Student: Which surface does the binder cover on this target, a CoA-binding domain-containing protein from Bacillota?

The target sequence is: MDTIEKNKKEMLHRKVWAVVGATPDTEKFGYKIYKKLKAHGYTVYGINPKYEEIEGDKIYQSLKDLPQNLECVNMVVGPKVSKLILDEIKDLGIDYVWFQPGTFDEETIDKAEDFNLNIVYYDCVLVALGE

The starting minibinder, 90 residues long, is: MSESLRERAAEALKKFMDPENAEEVVEQLIAAYEIPDETERRKALYEIVLAIMKERGLKGGDEDAEAVQDVMLILFKILELIDEEKKARQ

The predicted pose of the binder on its target:
């Protein structure tokens, strides 16, 4: 089992997630992923400075504002923003990051590896969770 | 791989490309699926995504993330079909 597959299995067994890029726009992947993780029983926080809520759930401006420690981050923002969020992830001691397709470039992955994060990329959490 | 699988997979890609290109991408996906090393297989599959995005004129910056995700989901669906047929034939 390769490292990405191991991290994927570990992340899916965790309970407390943040979706960076969660949005009330039902056509966007940030909405779909936020709702799908909640529907599968995870404790899920949405991070997006543009919004205060999604369907009555509070949305936070940054990871540091969350009311409890996180286990997993699902990254649903572009490569430039993803690289910035990685600094906050490291500072908070969060160990697991799942990069959705289109959210990383080579520099993003290099930075996450330099931080010794357990990462998933080349994969999609919607596919992993199934129907 | 059956002709039915190839036809279904190419049909799923037609909203992104011409039919001839869709058939070529399907053959690339079948070939990538057979790479034994999981890390090399994942990389090869993502390179197919990047090639599709480049042909569509997408640069891979922050504004393109949604579009990359759309393409990747379709390719994952096709890979699941390939996997299911391969296992059913064993």
């Amino acid at each position: 089992m390769d490292t990405i597959e191991k991290n994927k299995k570990e992340m899916l067994h965790r309970k407390v997630w943040a979706v960076v890029g969660a949005t009330p726009d039902t056509e966007k992947f940030g909405y779909k992923i936020y709702k799908k993780l909640k529907a599968h029983g995870y404790t899920v926080y949405g991070i997006n400075p543009k919004y205060e809520e999604i369907e009555g759930d509070k949305i936070y401006q940054s990871l540091k504002d969350l009311p409890q420690n996180l286990e997993c981050v699902n990254m649903v923002v572009g490569p430039k923003v993803s690289k910035l969020i990685l600094d906050e992830i490291k500072d908070l001691g969060i160990d697991y990051v799942w990069f959705q397709p289109g959210t990383f470039d080579e520099e993003t992955i290099d930075k996450a590896e330099d931080f010794n994060l357990n990462i998933v990329y080349y994969d999609c959490v919607l596919v992993a969770l199934g129907e | 791989m059956s002709e039915s699988l190839r036809e279904r997979a190419a049909e799923a890609l037609k909203k992104f490309m011409d039919p001839e290109n869709a058939e070529e991408v399907v053959e690339q996906l079948i070939a990538a699926y057979e790479i034994p090393d999981e890390t090399e297989r994942r990389k090869a599959l993502y390179e197919i995504v990047l090639a599709i995005m480049k042909e569509r004129g997408l640069k891979g910056g922050d504004e393109d993330a949604e579009a990359v995700q759309d393409v990747m989901l379709i390719l994952f669906k096709i890979l699941e079909l390939i996997d299911e047929e391969k296992k059913a034939r064993q």

Tutor: Its third and fourth helices cover a largely nonpolar patch around the target's Phe29, Pro101, Gly102 and Tyr122, with a charged edge that includes Asp2, Glu5, Lys8 and Asp123. All structures and outcomes here are computed rather than measured, so real binding may differ.

Student: Would isoleucine in place of the binder's Glu66 tighten or loosen the grip on the target?

Tutor: Loosen it greatly, by prediction. Glutamate lies against the target's Lys28 and Phe29 and hydrogen-bonds to the Phe29 backbone. With isoleucine, no reliable bound arrangement emerges. It cannot make that bond, and its branched shape may fit poorly. The starting design remains the parent sequence, on which the next round builds.

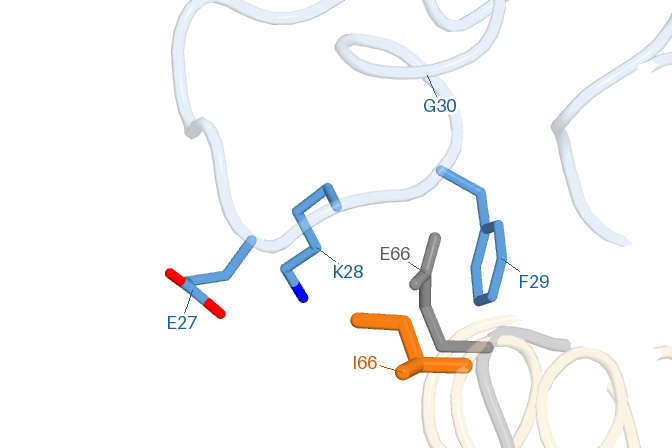
Isoleucine in place of Glu66, overlaid on the parent's pose, with the old side chain gray, the new one orange and target residues, including Lys28 and Phe29, blue. The close-ups each come from a single predicted structure, whose polar contacts are dashed; the text follows the consensus of the predictions, so the two can differ.

Student: Tell me if glycine in place of Arg42 compromises binding.

Tutor: It doesn't; it strengthens predicted binding and enters the parent sequence. Arginine forms salt bridges with the target's Asp2, Glu5 and Asp123, whereas glycine only grazes target Tyr122. However, arginine also sits near the target's positive Lys8, and once it is gone, binder Glu38 pairs with that lysine. Relief of repulsion or crowding may help, though the contacts don't fully explain the gain.

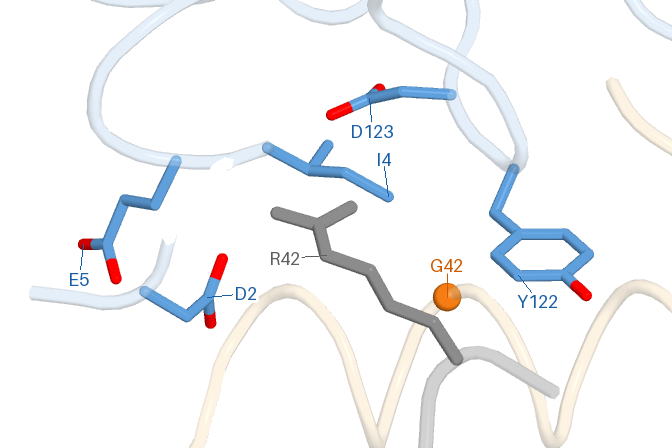
Glycine in place of Arg42, with target Asp2, Glu5, Tyr122 and Asp123.

Student: Is arginine in place of Thr39 deleterious to binding?

Tutor: Yes, severely so in the prediction, and threonine stays. It nestles against the target's Asp2 and Ile4, hydrogen-bonding to Asp2. Arginine instead reaches target Glu113 for a salt bridge and Tyr121 for a hydrogen bond. It is probably too long for the original niche.

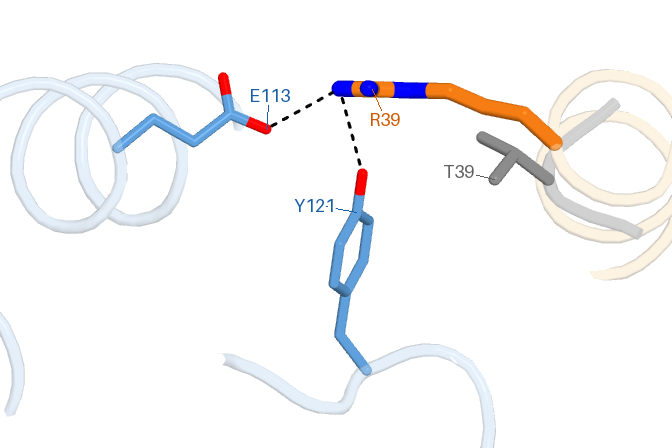
Arginine in place of Thr39, the old binder overlaid on the new pose, with target Glu113 and Tyr121.

Student: Would glutamate in place of Asp70 tighten or loosen the grip?

Tutor: Tighten it, as modelled, so Glu70 joins the parent sequence. Both side chains rest on the target's Phe29 and carry the same charge, leaving the gain unexplained by contacts. Glutamate's longer reach or greater preference for helices may contribute.

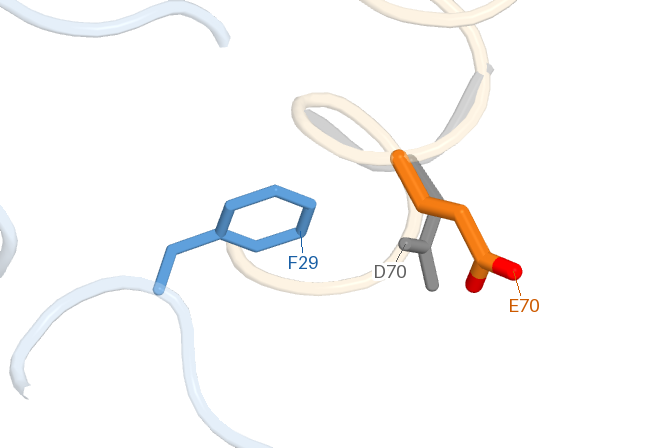
Glutamate in place of Asp70, with target Phe29.

Student: Tell me if proline in place of Glu38 compromises binding.

Tutor: No, predicted binding is intact, but without a gain the parent sequence stands. Glutamate pairs with the target's Lys8 while lying near its acidic Glu5 and Asp123; proline merely brushes Glu5. Losing attraction and repulsion together may even out.

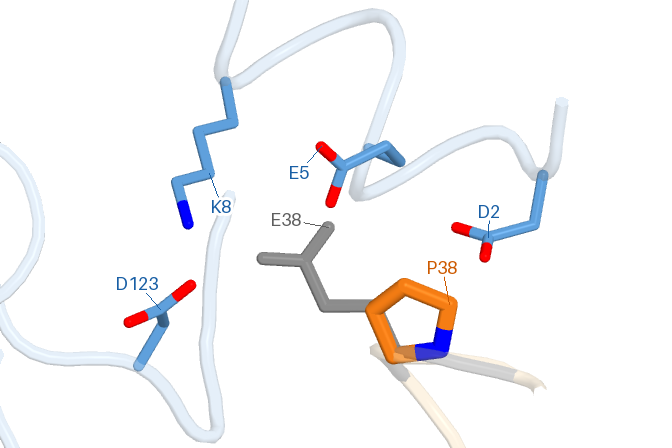
Proline in place of Glu38, with target Glu5, Lys8 and Asp123.

Student: Is phenylalanine in place of Tyr46 deleterious?

Tutor: Yes, it is predicted to weaken binding, and is dropped. Tyrosine fits against the target's Pro101, Phe104 and Tyr122 and hydrogen-bonds to the Gly102 backbone. Phenylalanine keeps the aromatic neighbours but loses Pro101 and the bond, suggesting that the hydroxyl anchors the ring.

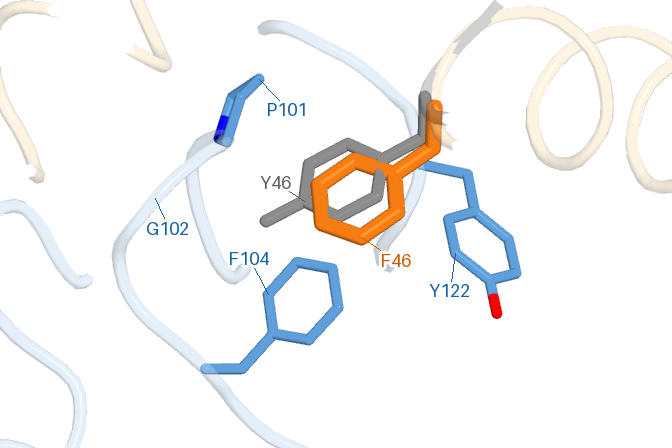
Phenylalanine in place of Tyr46, with target Pro101, Gly102, Phe104 and Tyr122.

Student: Would methionine in place of Tyr46 tighten or loosen the grip?

Tutor: Loosen it sharply, the prediction says, so tyrosine stays. Of tyrosine's partners on the target, methionine retains only Tyr122. New backbone hydrogen bonds from binder Glu38 and Thr39 to target Asp2 don't rescue it. The ring seems to matter as well as the hydroxyl.

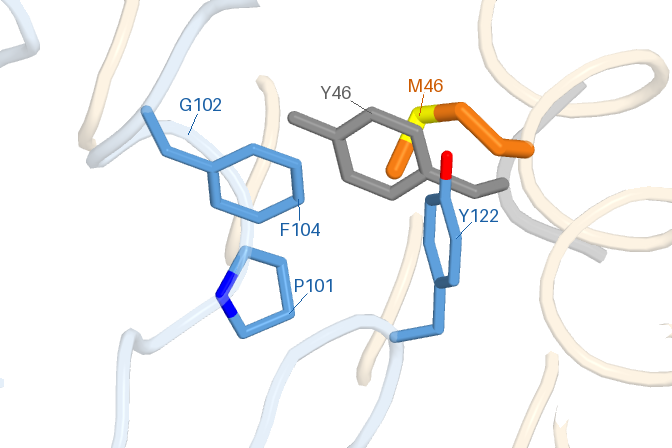
Methionine in place of Tyr46, with target Pro101, Gly102, Phe104 and Tyr122.

Student: Tell me if aspartate in place of Val68 compromises binding.

Tutor: Yes, predicted binding is badly compromised, and valine is kept. Valine covers the target's Pro101 and Gly102, while the aspartate variant finds no dependable placement. Burying a charge there probably costs it water without offering a partner in return.

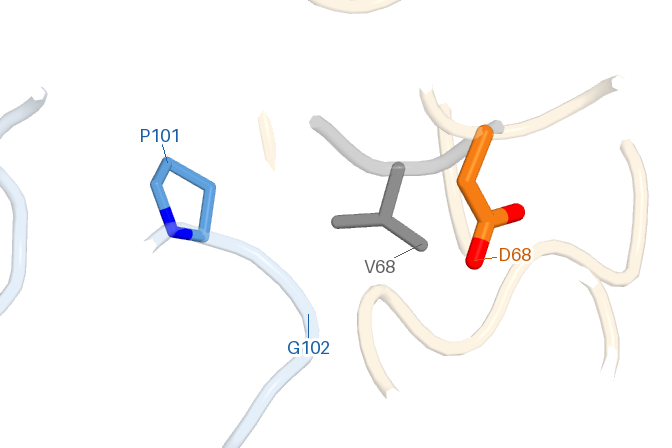
Aspartate in place of Val68, overlaid on the parent's pose, with target Pro101 and Gly102.

Student: Is serine in place of Ala65 deleterious?

Tutor: No, it is expected to be neutral, and alanine stays. Alanine touches the target's Gly102, and serine hydrogen-bonds to that residue's backbone. The new bond may only repay the cost of taking the hydroxyl out of water.

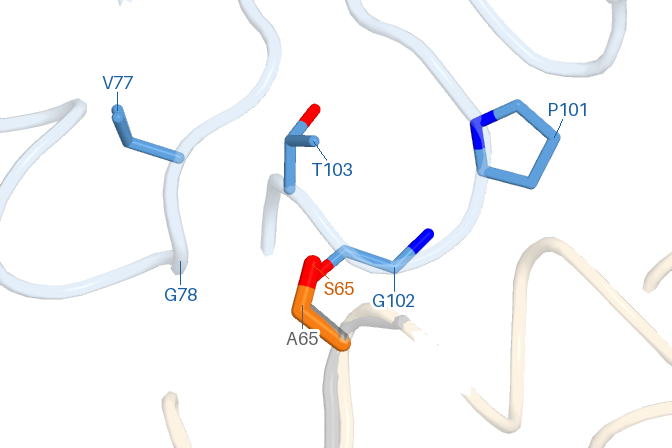
Serine in place of Ala65, with target Gly78, Pro101 and Gly102.

Student: Would tyrosine in place of Glu38 tighten or loosen the grip?

Tutor: Neither, by prediction, so the parent sequence is unchanged. Tyrosine spreads over the target's Asp2, Ile4 and Glu5, and trades the Lys8 salt bridge for hydrogen bonds to Lys8 and Asp123. Extra contact at this charged edge apparently adds little.

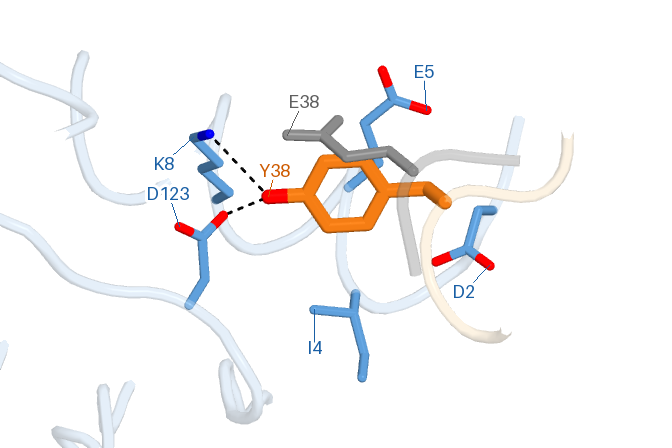
Tyrosine in place of Glu38, with target Asp2, Ile4, Glu5, Lys8 and Asp123.

Student: Tell me if tyrosine in place of Leu73 compromises binding.

Tutor: It doesn't; computed binding strengthens, and Tyr73 enters the parent sequence. Leucine meets only the target's Phe29 at this stage, whereas tyrosine also reaches Leu126 and Val127. The larger ring plausibly covers nonpolar surface that leucine leaves open.

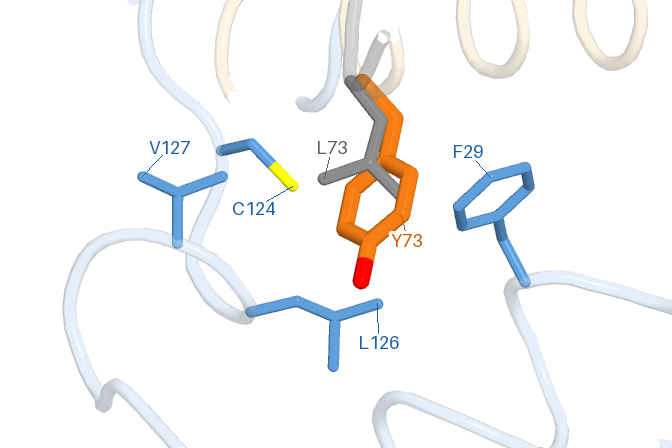
Tyrosine in place of Leu73, with target Phe29, Leu126 and Val127.

Student: Is methionine in place of Glu66 deleterious?

Tutor: Yes, deleterious as modelled, so glutamate stays. Methionine still lies along the target's Lys28 but loses the bond to its Phe29 backbone, and binder Val68 slips off target Pro101. As with isoleucine, a nonpolar side chain seems unable to replace the hydrogen-bond acceptor.

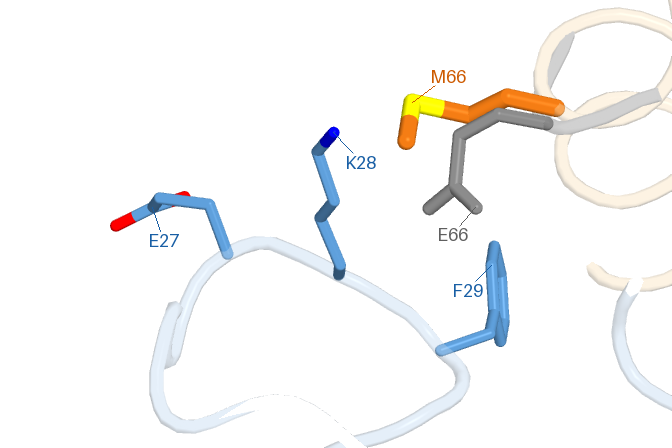
Methionine in place of Glu66, with target Glu27, Lys28 and Phe29.

Student: Would histidine in place of Gln69 tighten or loosen the grip?

Tutor: Likely neither, going by the prediction, and glutamine is retained. Both touch the target's Phe29, Gln100 and Pro101 and hydrogen-bond to Gln100, so they appear to do the same job. Histidine adds target Cys124, while binder Val68 loses its contact with target Pro101.

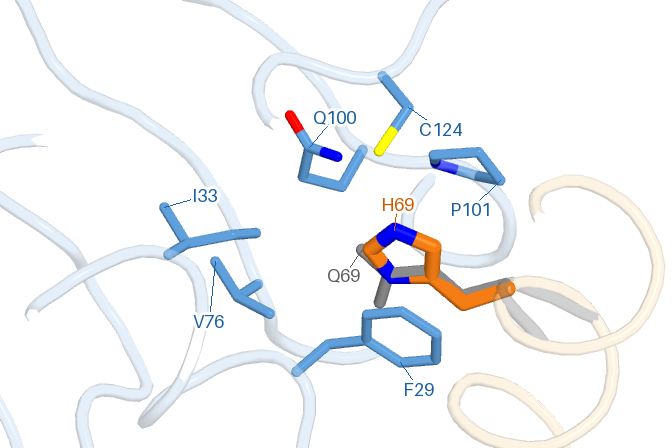
Histidine in place of Gln69, with target Phe29, Gln100, Pro101 and Cys124.

Student: Tell me if proline in place of Glu38 compromises binding now that the binder carries Tyr73.

Tutor: No, predicted binding is again intact, and the parent sequence stands. Proline still leans on the target's Glu5 but gives up a backbone hydrogen bond to it, the salt bridge to target Lys8 and the nearby repulsions. This position looks tolerant.

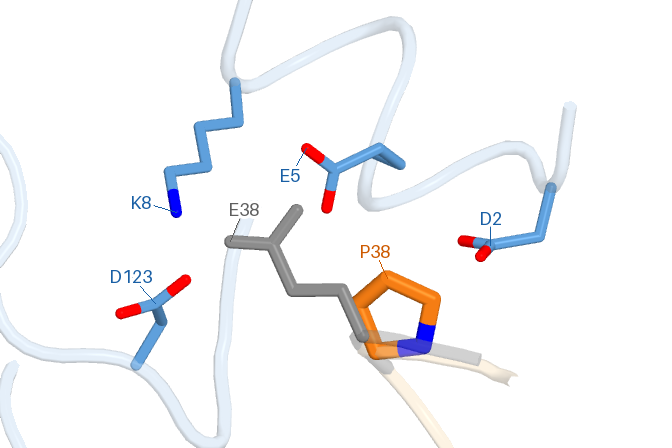
Proline in place of Glu38, with target Asp2, Glu5, Lys8 and Asp123.

Student: Is phenylalanine in place of Tyr46 deleterious in this parent sequence?

Tutor: Yes, and the predicted loss is large in this round, so tyrosine stays. Where tyrosine holds the target's Pro101, Gly102, Phe104 and Tyr122, phenylalanine keeps no lasting contact. That again suggests an anchoring hydroxyl, and a substitution whose cost depends on the surrounding sequence.

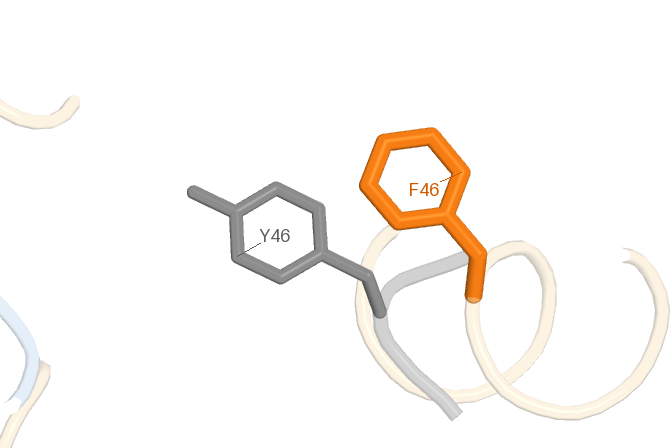
Phenylalanine in place of Tyr46, the old binder overlaid on the new pose.

Student: Would glutamine in place of the binder's Glu80 tighten or loosen the grip?

Tutor: Neither is expected, and glutamate remains. Each only skims the target's Val127, so the charge probably matters little here.

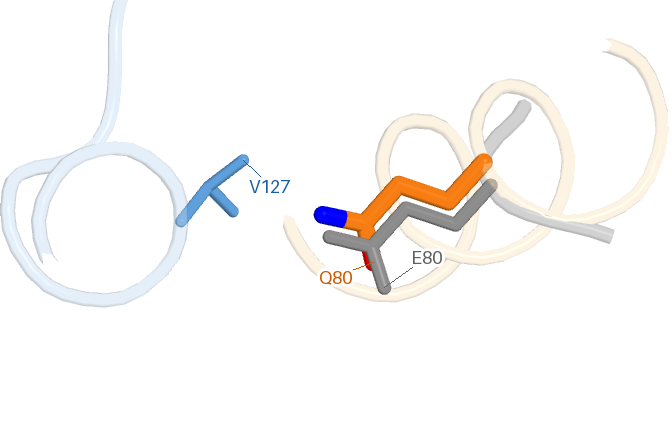
Glutamine in place of Glu80, with target Val127.

Student: Tell me if alanine in place of the binder's Lys14 compromises binding.

Tutor: No, modelled binding is about the same, and lysine stays. This position lies in the first helix, where neither side chain steadily engages the target.

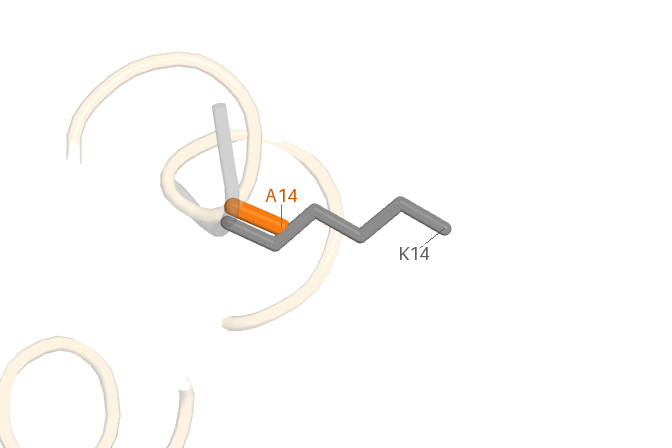
Alanine in place of Lys14, with no target residue near enough to draw.

Student: Which design comes out best overall?

Tutor: The one with glycine in place of Arg42, glutamate in place of Asp70 and tyrosine in place of Leu73. It is predicted to bind far better than the start, with a confidently modelled interface.

Its sequence is: MSESLRERAAEALKKFMDPENAEEVVEQLIAAYEIPDETERGKALYEIVLAIMKERGLKGGDEDAEAVQEVMYILFKILELIDEEKKARQ

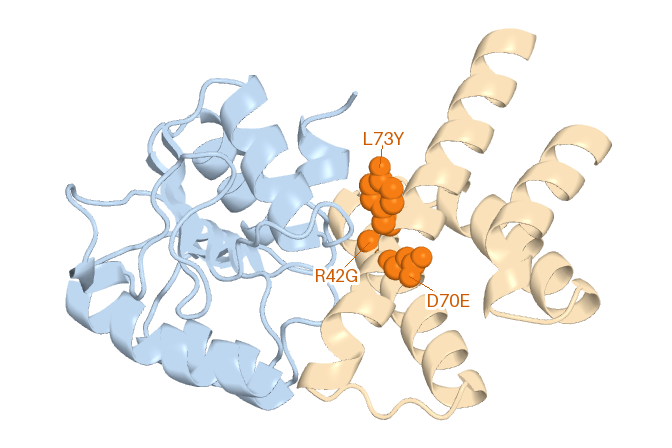
The final complex, with the target pale blue, the binder pale orange and the substitutions at positions 42, 70 and 73 as orange spheres.

Student: So what does this target want from a binder?

Tutor: The predictions favor nonpolar coverage pinned by hydrogen bonds to the target's backbone. That means tyrosine at binder position 46 to reach target Gly102, glutamate at 66 to bond with target Phe29, and nonpolar valine at 68 over target Pro101. They also prefer tyrosine to leucine at 73, glutamate to aspartate at 70, and glycine to arginine at 42. Position 39 suits a short polar threonine, 65 accepts small alanine or serine, and 69 takes glutamine or histidine as a partner for target Gln100. The binder's Asp62, Met72 and Phe76 also line the interface but are untested, while its positions 14, 38 and 80 tolerate the substitutions tried.

The predictions argue against losing the hydroxyl or ring at 46, a nonpolar residue at 66, aspartate at 68, and arginine at 39 or 42, however appealing its salt bridges look.